# Mutating a minibinder against UDP-glucuronate decarboxylase

The starting design was a 70-residue minibinder that sat with its three strands against a patch of strands and loops on a bacterial UDP-glucuronate decarboxylase. All structures and binding outcomes here were computed rather than measured.

Target sequence: MGFERAVVTGGAGFLGSHVCEALLRRGTRVVCVDDFRTGSVDNLPDDPRLGVVTEDVAKPLDLLGNVDLVMHLACPASPLDYLRTPVDTLKTGGFGTLHALELARRKDARIVIASTSEVYGDPLEHPQRETYWGNVNPIGPRSVYDEAKRFGEALTCAFRREYGTDAGIVRIFNTYGARMRPDDGRMIPTFVRQARAGEPLTVHGDGTQTRSLCHVDDLVRGLLSMADCDHAGPVNLGNPEEVTVLEVARKVVELTGSTSTIEHVDAMTDDPRRRRPDISRARELLGWQPEISLDEGLRRSFDRHLVG

Starting design: MSEEEIRREVLRELAEIFGLDDTSELERLMEEGLMEIDIVVNSEGILFITAILKTEDGKWERVQEMERPR

In silico complex, binder last:
């Protein structure tokens, strides 16, 4: 029923560190593979059954002995990262996925490939079902991240078809929780920092725009459910509940006990594309849905302190 | 070098570190599921070696951690 030994690429990052912890709690030996460009040893538990290997996933990796699970999470995820180092982003996303698939093939392991809601691009339908092909600019500013992930999905499907590799694809939507980097740039870490500093929470426009936000504890449960089955996916993992930016700001002020005010600033000229998952496939194939409300998710993040 | 040859060399080094005359006690512990050794080889040929031992209370303890070039 469970896994004896897993490899987690990107295991020292935001999502990866939570996956490592969850696997360790299940009694799985874990090898964390990370180049520590964005990952941190501070994210990792001091557990004897956790091995830590500093390595660039764009390069081959070999492990002696049995491996029955590969969780391939390594990828530059922040716009700051892929805009600053675009060639490295493509190498990590492309070669990293190839090497993870080759490892899973050599070891006859189950592999879960972390894809992204960004494969949907600027979608022409709402919510997004896994059957939607996406509306993506292949040479735009975000193309290196988007195309690395789209290539990874294609490569995964090719490994399944040609070699019978036991691979599953998940498309991860916006996720929040402890261990997000201080320079992440996303809304919740920004609001928490502002509230704790007593600064106004800056809300663009009237704040009626919405976001679909999944707490990391729900996401990890979904990732492990995908590991525990033999489905190919792709499967959307995210929270279909939409919340307004203003609602999030108010909750952060309330939960921090801050005296901060909410300040409305000019609307963003480049309105971020909304992405809301249709999670019917996750419910049907995995028995999965998010269970953590915004209130509870924010409380968990405050009790553990967002890594700032 | 084969995986088995690497494993044997690592066991020999661990026996020396632990002050054992040969590898037989380590081999027994691994056969009984009381000891596990992880060996990872990176792209530069560097070996990352971790040995863990199951204590009497059933918990695992890291008893050796080392890196070495080939």

The binder's first strand made backbone hydrogen bonds from Ile39 and Val41 to the target's Leu64 and Asp62, while its Glu36 and Asp38 formed salt bridges with target arginines. On the second strand, Phe48 and Ile52 rested against the target's Val53 and Pro48, respectively. On the third, Trp60 and Arg62 met the target loop around Pro48.

Step 1. Once E36D and R62M were made, the predicted interaction with the target was severely undermined. The binder's Glu36 had paired with target Arg29 and Arg49, while its Arg62 had paired with target Asp46 and hydrogen-bonded to the nearby backbone. Aspartate has a shorter reach and methionine cannot donate those bonds, so either could have hurt, although the variant could not be placed reliably.

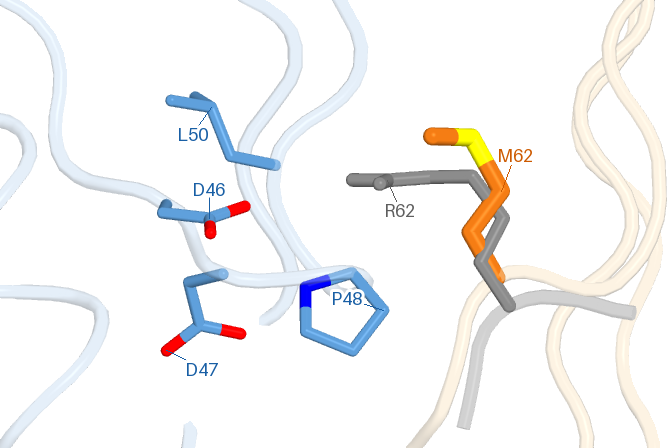
R62M beside target Asp46, Asp47, Pro48 and Leu50, with the old side chain in gray, the new one in orange and target residues in blue. The close-ups each come from a single predicted structure, whose polar contacts are dashed; the discussion ignores those that don't recur across predictions.

Step 2. The effect of E36I, I39S and V40K on predicted binding was highly detrimental. In the first strand, Ile39 had leaned on the target's Leu64, and Val40 on its Val53, Leu61 and Leu63. No dependable bound structure emerged, but a small polar serine and a charged lysine would plausibly suit this greasy surface poorly.

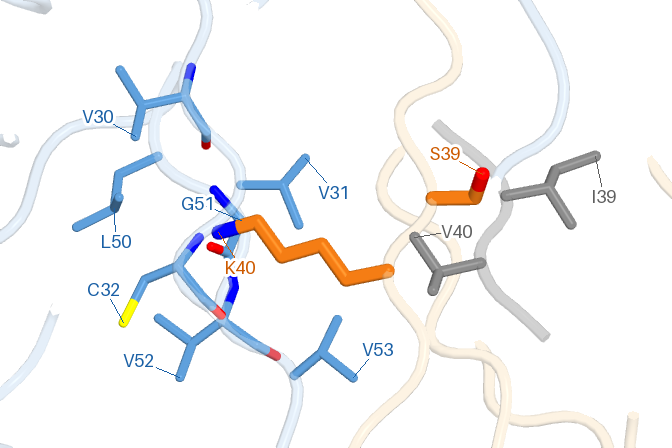
V40K and I39S overlaid on the earlier design's pose, with target residues including Val31, Gly51 and Val53.

Step 3. With V41R and T50N, the binder was predicted to grip the target far more tightly than the starting design did. Arg41 kept the backbone bond to target Asp62 and added a salt bridge to it. On the second strand, where Thr50 had made no lasting contact, Asn50 hydrogen-bonded to the backbone of target Pro48 and lay against Gly51 nearby. Either mutation could have contributed, and the variant became the working design.

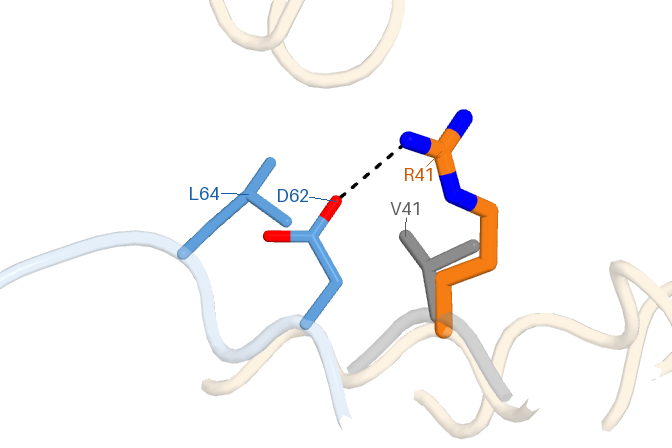
V41R with the target's Asp62 and Leu64.

Step 4. The E36K, R41H and F48I variant was a much weaker predicted binder than the working design. Its position on the target was uncertain. Lysine presumably faced repulsion from target Arg29, histidine was unlikely to keep the salt bridge to target Asp62, and isoleucine lacked the ring that had covered target Val53 and Thr54.

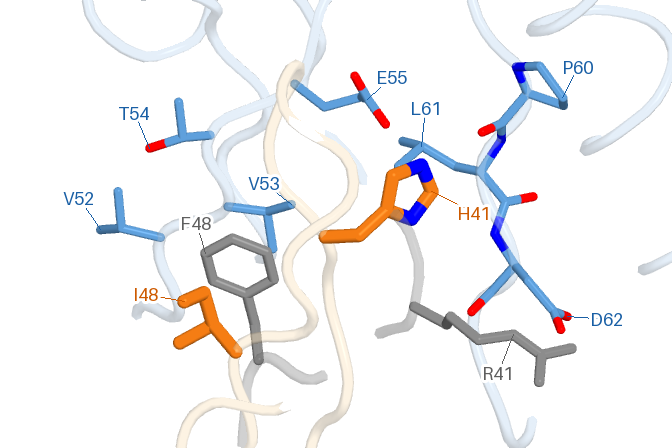
F48I and R41H overlaid on the earlier design's pose, near target Val53, Thr54 and Asp62.

Step 5. Together, E3D, R41I and E61I were about neutral for predicted binding. Ile41 kept the backbone bond and traded the salt bridge for contact with target Leu64, perhaps an even exchange. In the first helix, Asp3 lost a hydrogen bond to target Gly65 and sat near the like charge of target Asp62. Binder position 61 only grazed the target either way. The working design stayed unchanged.

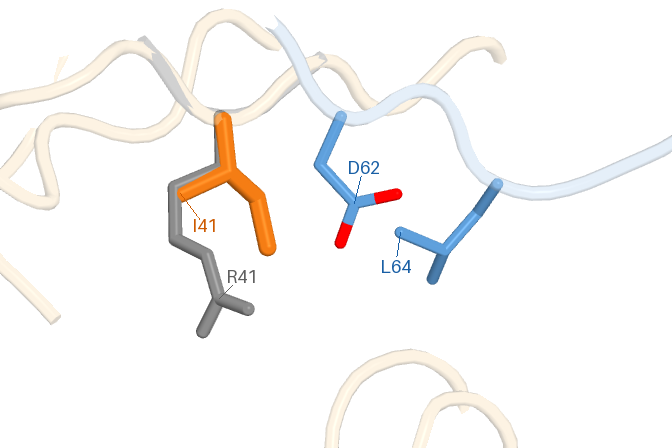
R41I beside target Asp62 and Leu64.

Step 6. Given D38M, N42E and S43D, the binder was expected to bind the target far worse. Methionine could not replace the salt bridges from Asp38 to the target's Arg5 and Arg29. The other mutations put two acids where the binder's Asn42 and Ser43 had touched target Glu55. Lost attraction and added repulsion were both plausible, though there was no trustworthy pose to check.

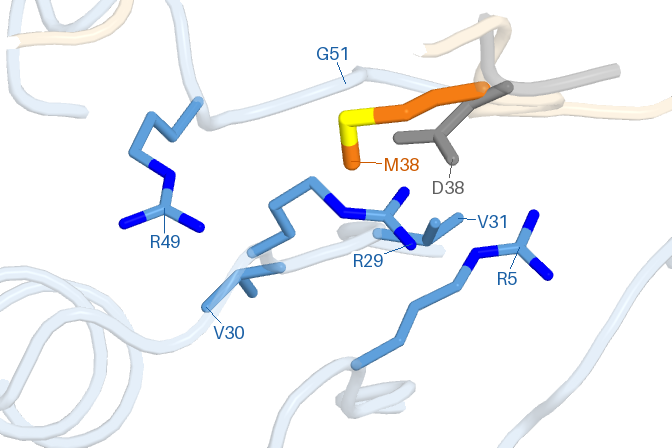
D38M with target residues including Arg5, Arg29 and Val31.

Step 7. Once I6R and E61D were made, the modelled interaction was undermined. Arg6 in the first helix still touched target Leu64, as isoleucine had, and binder position 61 still only brushed target Pro48. A charged side chain may be a poorer partner for leucine, but the contacts did not explain the loss.

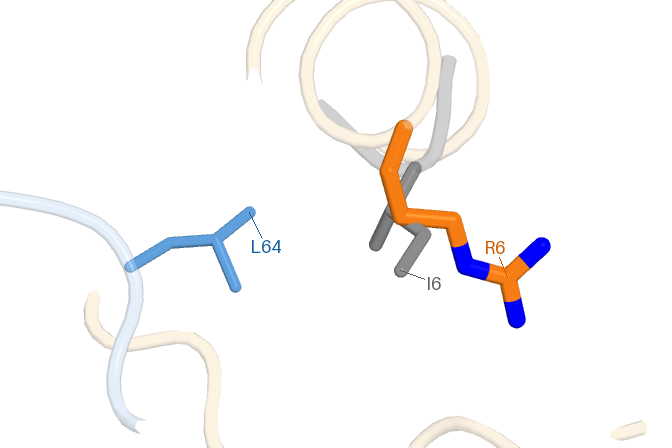
I6R next to the target's Leu64.

Step 8. The computed effect of N42H and F48W on binding was detrimental. The larger Trp48 stayed on target Val53, exchanged contact with Thr54 for Gly51 and hydrogen-bonded to the backbone of target Val52. Meanwhile, the binder's His42 and Ser43 lost their hold on target Glu55, which its Leu47 now touched. The losses may have outweighed the new contacts.

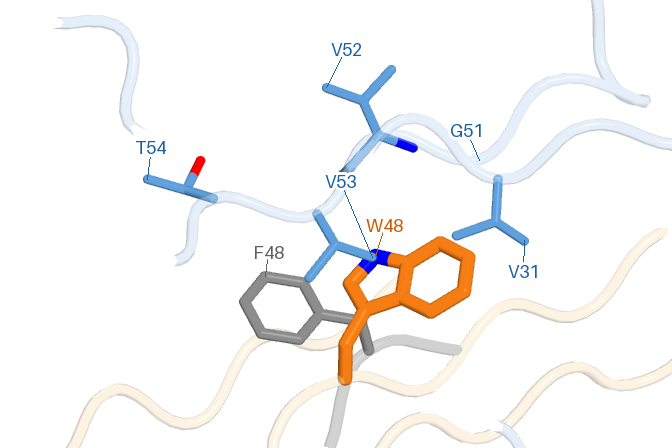
F48W among target Gly51, Val52, Val53 and Thr54.

Step 9. With R41K, I52R and R62K, the binder was predicted to grip far more loosely than the working design did. Arg52 brought positive charge close to the target's Arg29 and Arg49, probably an unwelcome pairing. Lys62 lost arginine's hydrogen bonds to the backbone of target Asp47, Pro48 and Leu50, and Lys41 lost the salt bridge to target Asp62. The bond from binder Asn50 to the target backbone also disappeared.

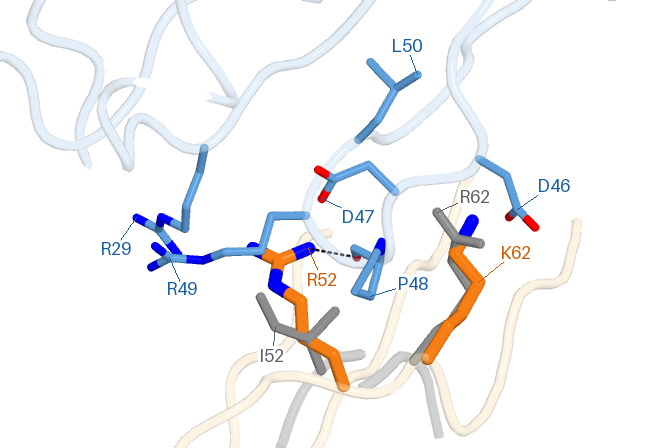
I52R and R62K with target Arg29 and the stretch from Asp46 to Leu50.

Step 10. The E44D, E61R and R62D variant was computed to be a much weaker binder than the working design. The short, acidic Asp62 on the binder hardly reached target Pro48 and made none of arginine's bonds to the target backbone, a likely source of the loss. The neighboring Arg61 did not take over that role. Binder Asp44 made no lasting contact, and Ser43 in the same loop let go of target Glu55.

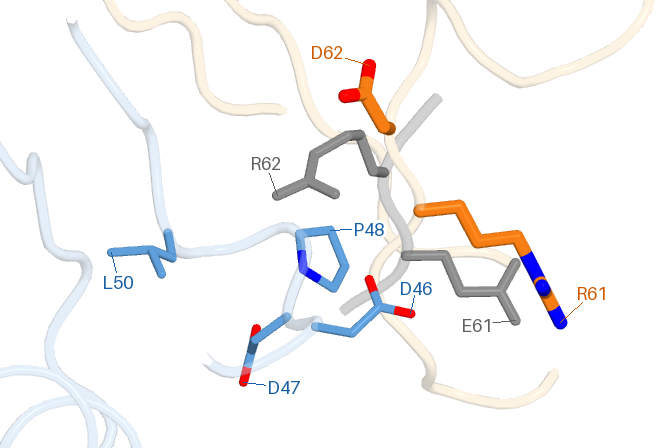
R62D and E61R by target Asp46, Asp47, Pro48 and Leu50.

Step 11. E36D, D38G and R62S were together highly unfavorable for predicted binding. They shortened or removed the acids facing target Arg5 and Arg29, and cut back the side chain that had held the target's Pro48 loop. Glycine may also have loosened the binder's strand. With no convincing complex, these explanations remained inferences.

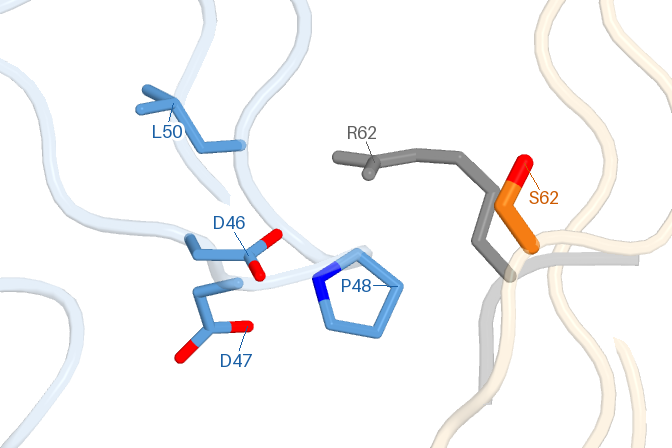
R62S with target Asp46, Asp47, Pro48 and Leu50.

Step 12. Given D38Y, S43A and W60D, the binder was expected to bind much worse. Tyrosine removed the charge that had paired with target Arg5 and Arg29, alanine the hydroxyl that had bonded to target Glu55, and aspartate the broad ring lying against target Arg49. The variant had no reliable placement, and the three effects could not be separated.

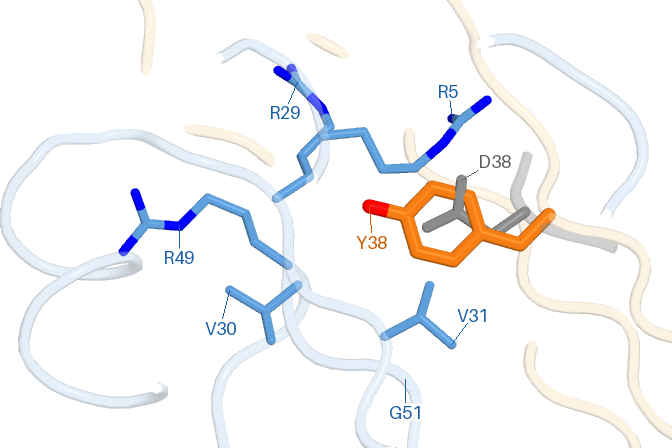
D38Y near target Arg5, Arg29 and Val31.

Step 13. Once M30Q, N42T and E56P were made, the predicted interaction was strengthened. The contacts offered little explanation. Binder positions 30, in the second helix, and 56, in a loop, made no consistent contact before or after, and Thr42 touched target Glu55 more lightly than asparagine had. Binder Asp38 gained contact with target Val31, but Ser43 lost its bonds to target Glu55. Proline may have stiffened its loop. All three mutations were carried forward.

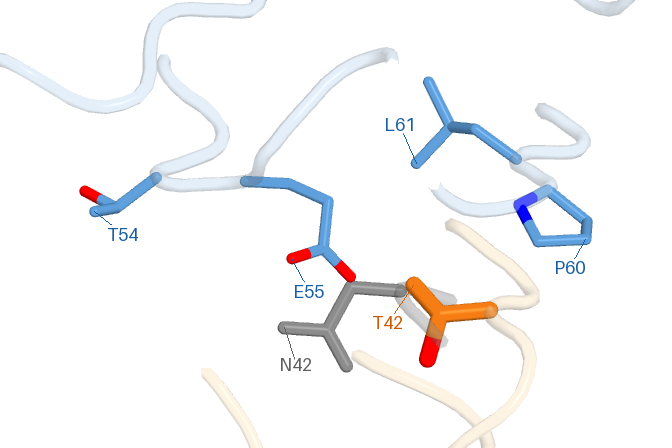
N42T with target Thr54, Glu55, Pro60 and Leu61.

Step 14. The effect of I39R, I52N and W60E on modelled binding was severely detrimental. These positions, one on each strand, had supplied hydrophobic contact with the target's Leu64, Pro48 and Arg49. Making them all polar or charged probably stripped away that packing, although no clear binding arrangement was found.

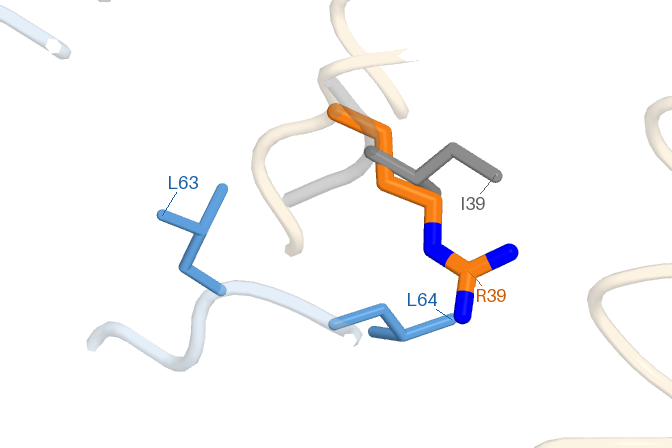
I39R overlaid on the earlier design's pose, beside target Leu63 and Leu64.

Step 15. With E3D, R41V and S43A, the binder was predicted to grip about as tightly as the working design did. Val41 kept the backbone bond and nestled against target Asp62 and Leu64. Asp3 lost a salt bridge to target Lys107, while Ala43 gave up only glancing contacts. The tolerated return to valine hinted that Asn50 had mattered more in step 3, though it was never tested alone. These mutations were not kept.

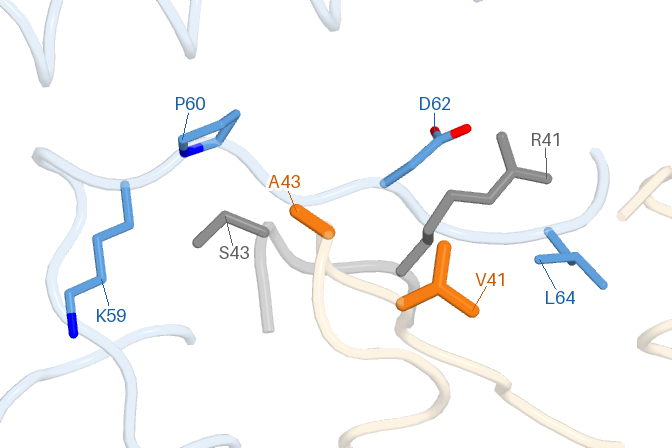
R41V and S43A with target Lys59, Pro60, Asp62 and Leu64.

Step 16. The M1P, E36I and S43A variant was a far stronger predicted binder than the working design, and replaced it. Ile36 gave up the salt bridge to target Arg29 but still lay against it, possibly suiting the arginine's hydrocarbon stem. Ala43 settled on target Pro60, binder Val40 regained target Leu63, and Pro1 stayed clear of the interface. No single mutation could take the credit, but the presence of E36I here suggested that I39S and V40K had been the trouble in step 2.

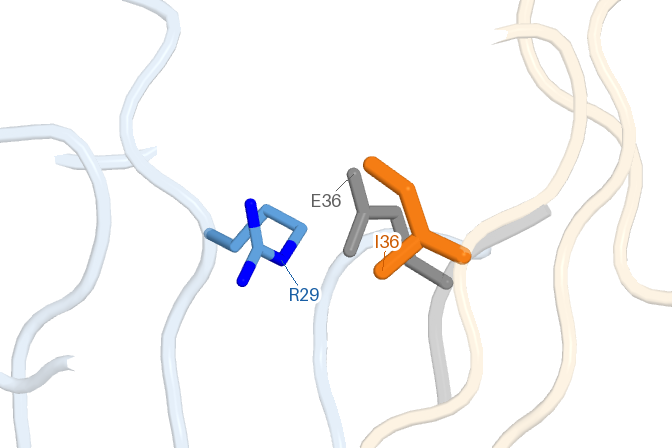
E36I beside the target's Arg29.

Step 17. S24R and E31R were about neutral for computed binding. Both sat in the binder's second helix and had no persistent contact with the target before or after, which probably explained why the added positive charge mattered little. Neither was kept.

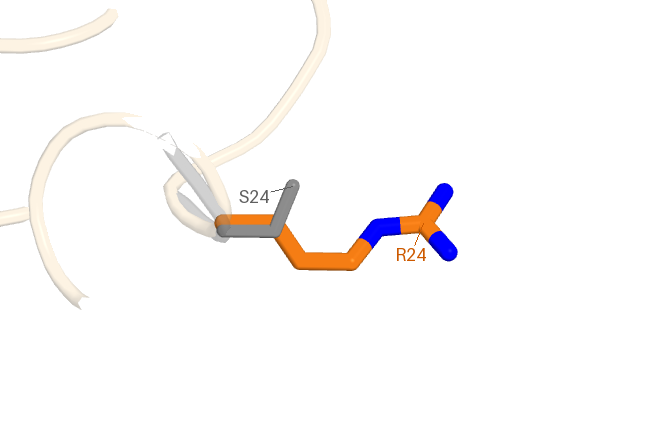
S24R, with no target residue close enough to be drawn.

The best design overall came from step 16 and was predicted to bind far better than the start, with a confidently modelled interface. It carried M1P, M30Q, E36I, V41R, N42T, S43A, T50N and E56P.

Final design: PSEEEIRREVLRELAEIFGLDDTSELERLQEEGLMIIDIVRTAEGILFINAILKTPDGKWERVQEMERPR

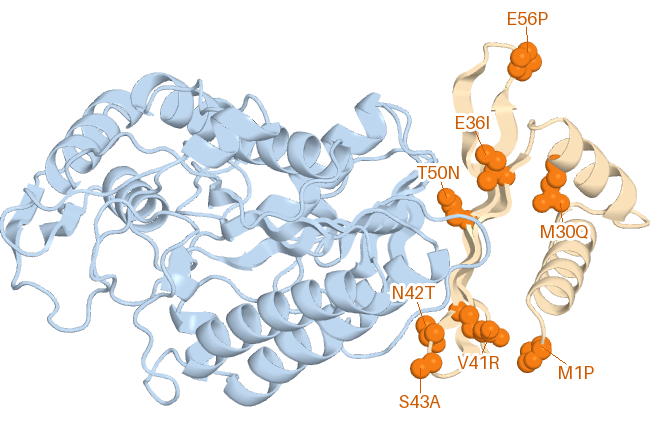
The whole final complex, with the target in pale blue, the binder in pale orange and side chains that differ from the start as orange spheres.

For this target, the predictions favored a strand that paired its backbone with target Asp62 and Leu64, supported by hydrophobic side chains. The binder's Ile39 and Ile6 covered target Leu64, its Val40 and Phe48 covered the patch around target Val53, and its Ile52 and Trp60 met target Pro48 and Arg49. Position 41 was more forgiving, with arginine, isoleucine and valine all keeping the backbone bond in variants that held up.

The favored polar groups were an acid at binder position 38, facing target Arg5 and Arg29, and Asn50 and Arg62, donating hydrogen bonds to the backbone around target Pro48. Every variant that replaced the binder's Asp38 or Arg62 fared far worse in prediction, always alongside other mutations, and even lysine did not reproduce the arginine's bonds. Positions 36 and 43 needed no polar side chain, as the best design used isoleucine and alanine there.

The predictions argued against polar or charged residues at the binder's hydrophobic positions 6, 39, 40, 52 and 60, positive charge facing the target's arginines, and extra acids at positions 42 and 43 beside target Glu55.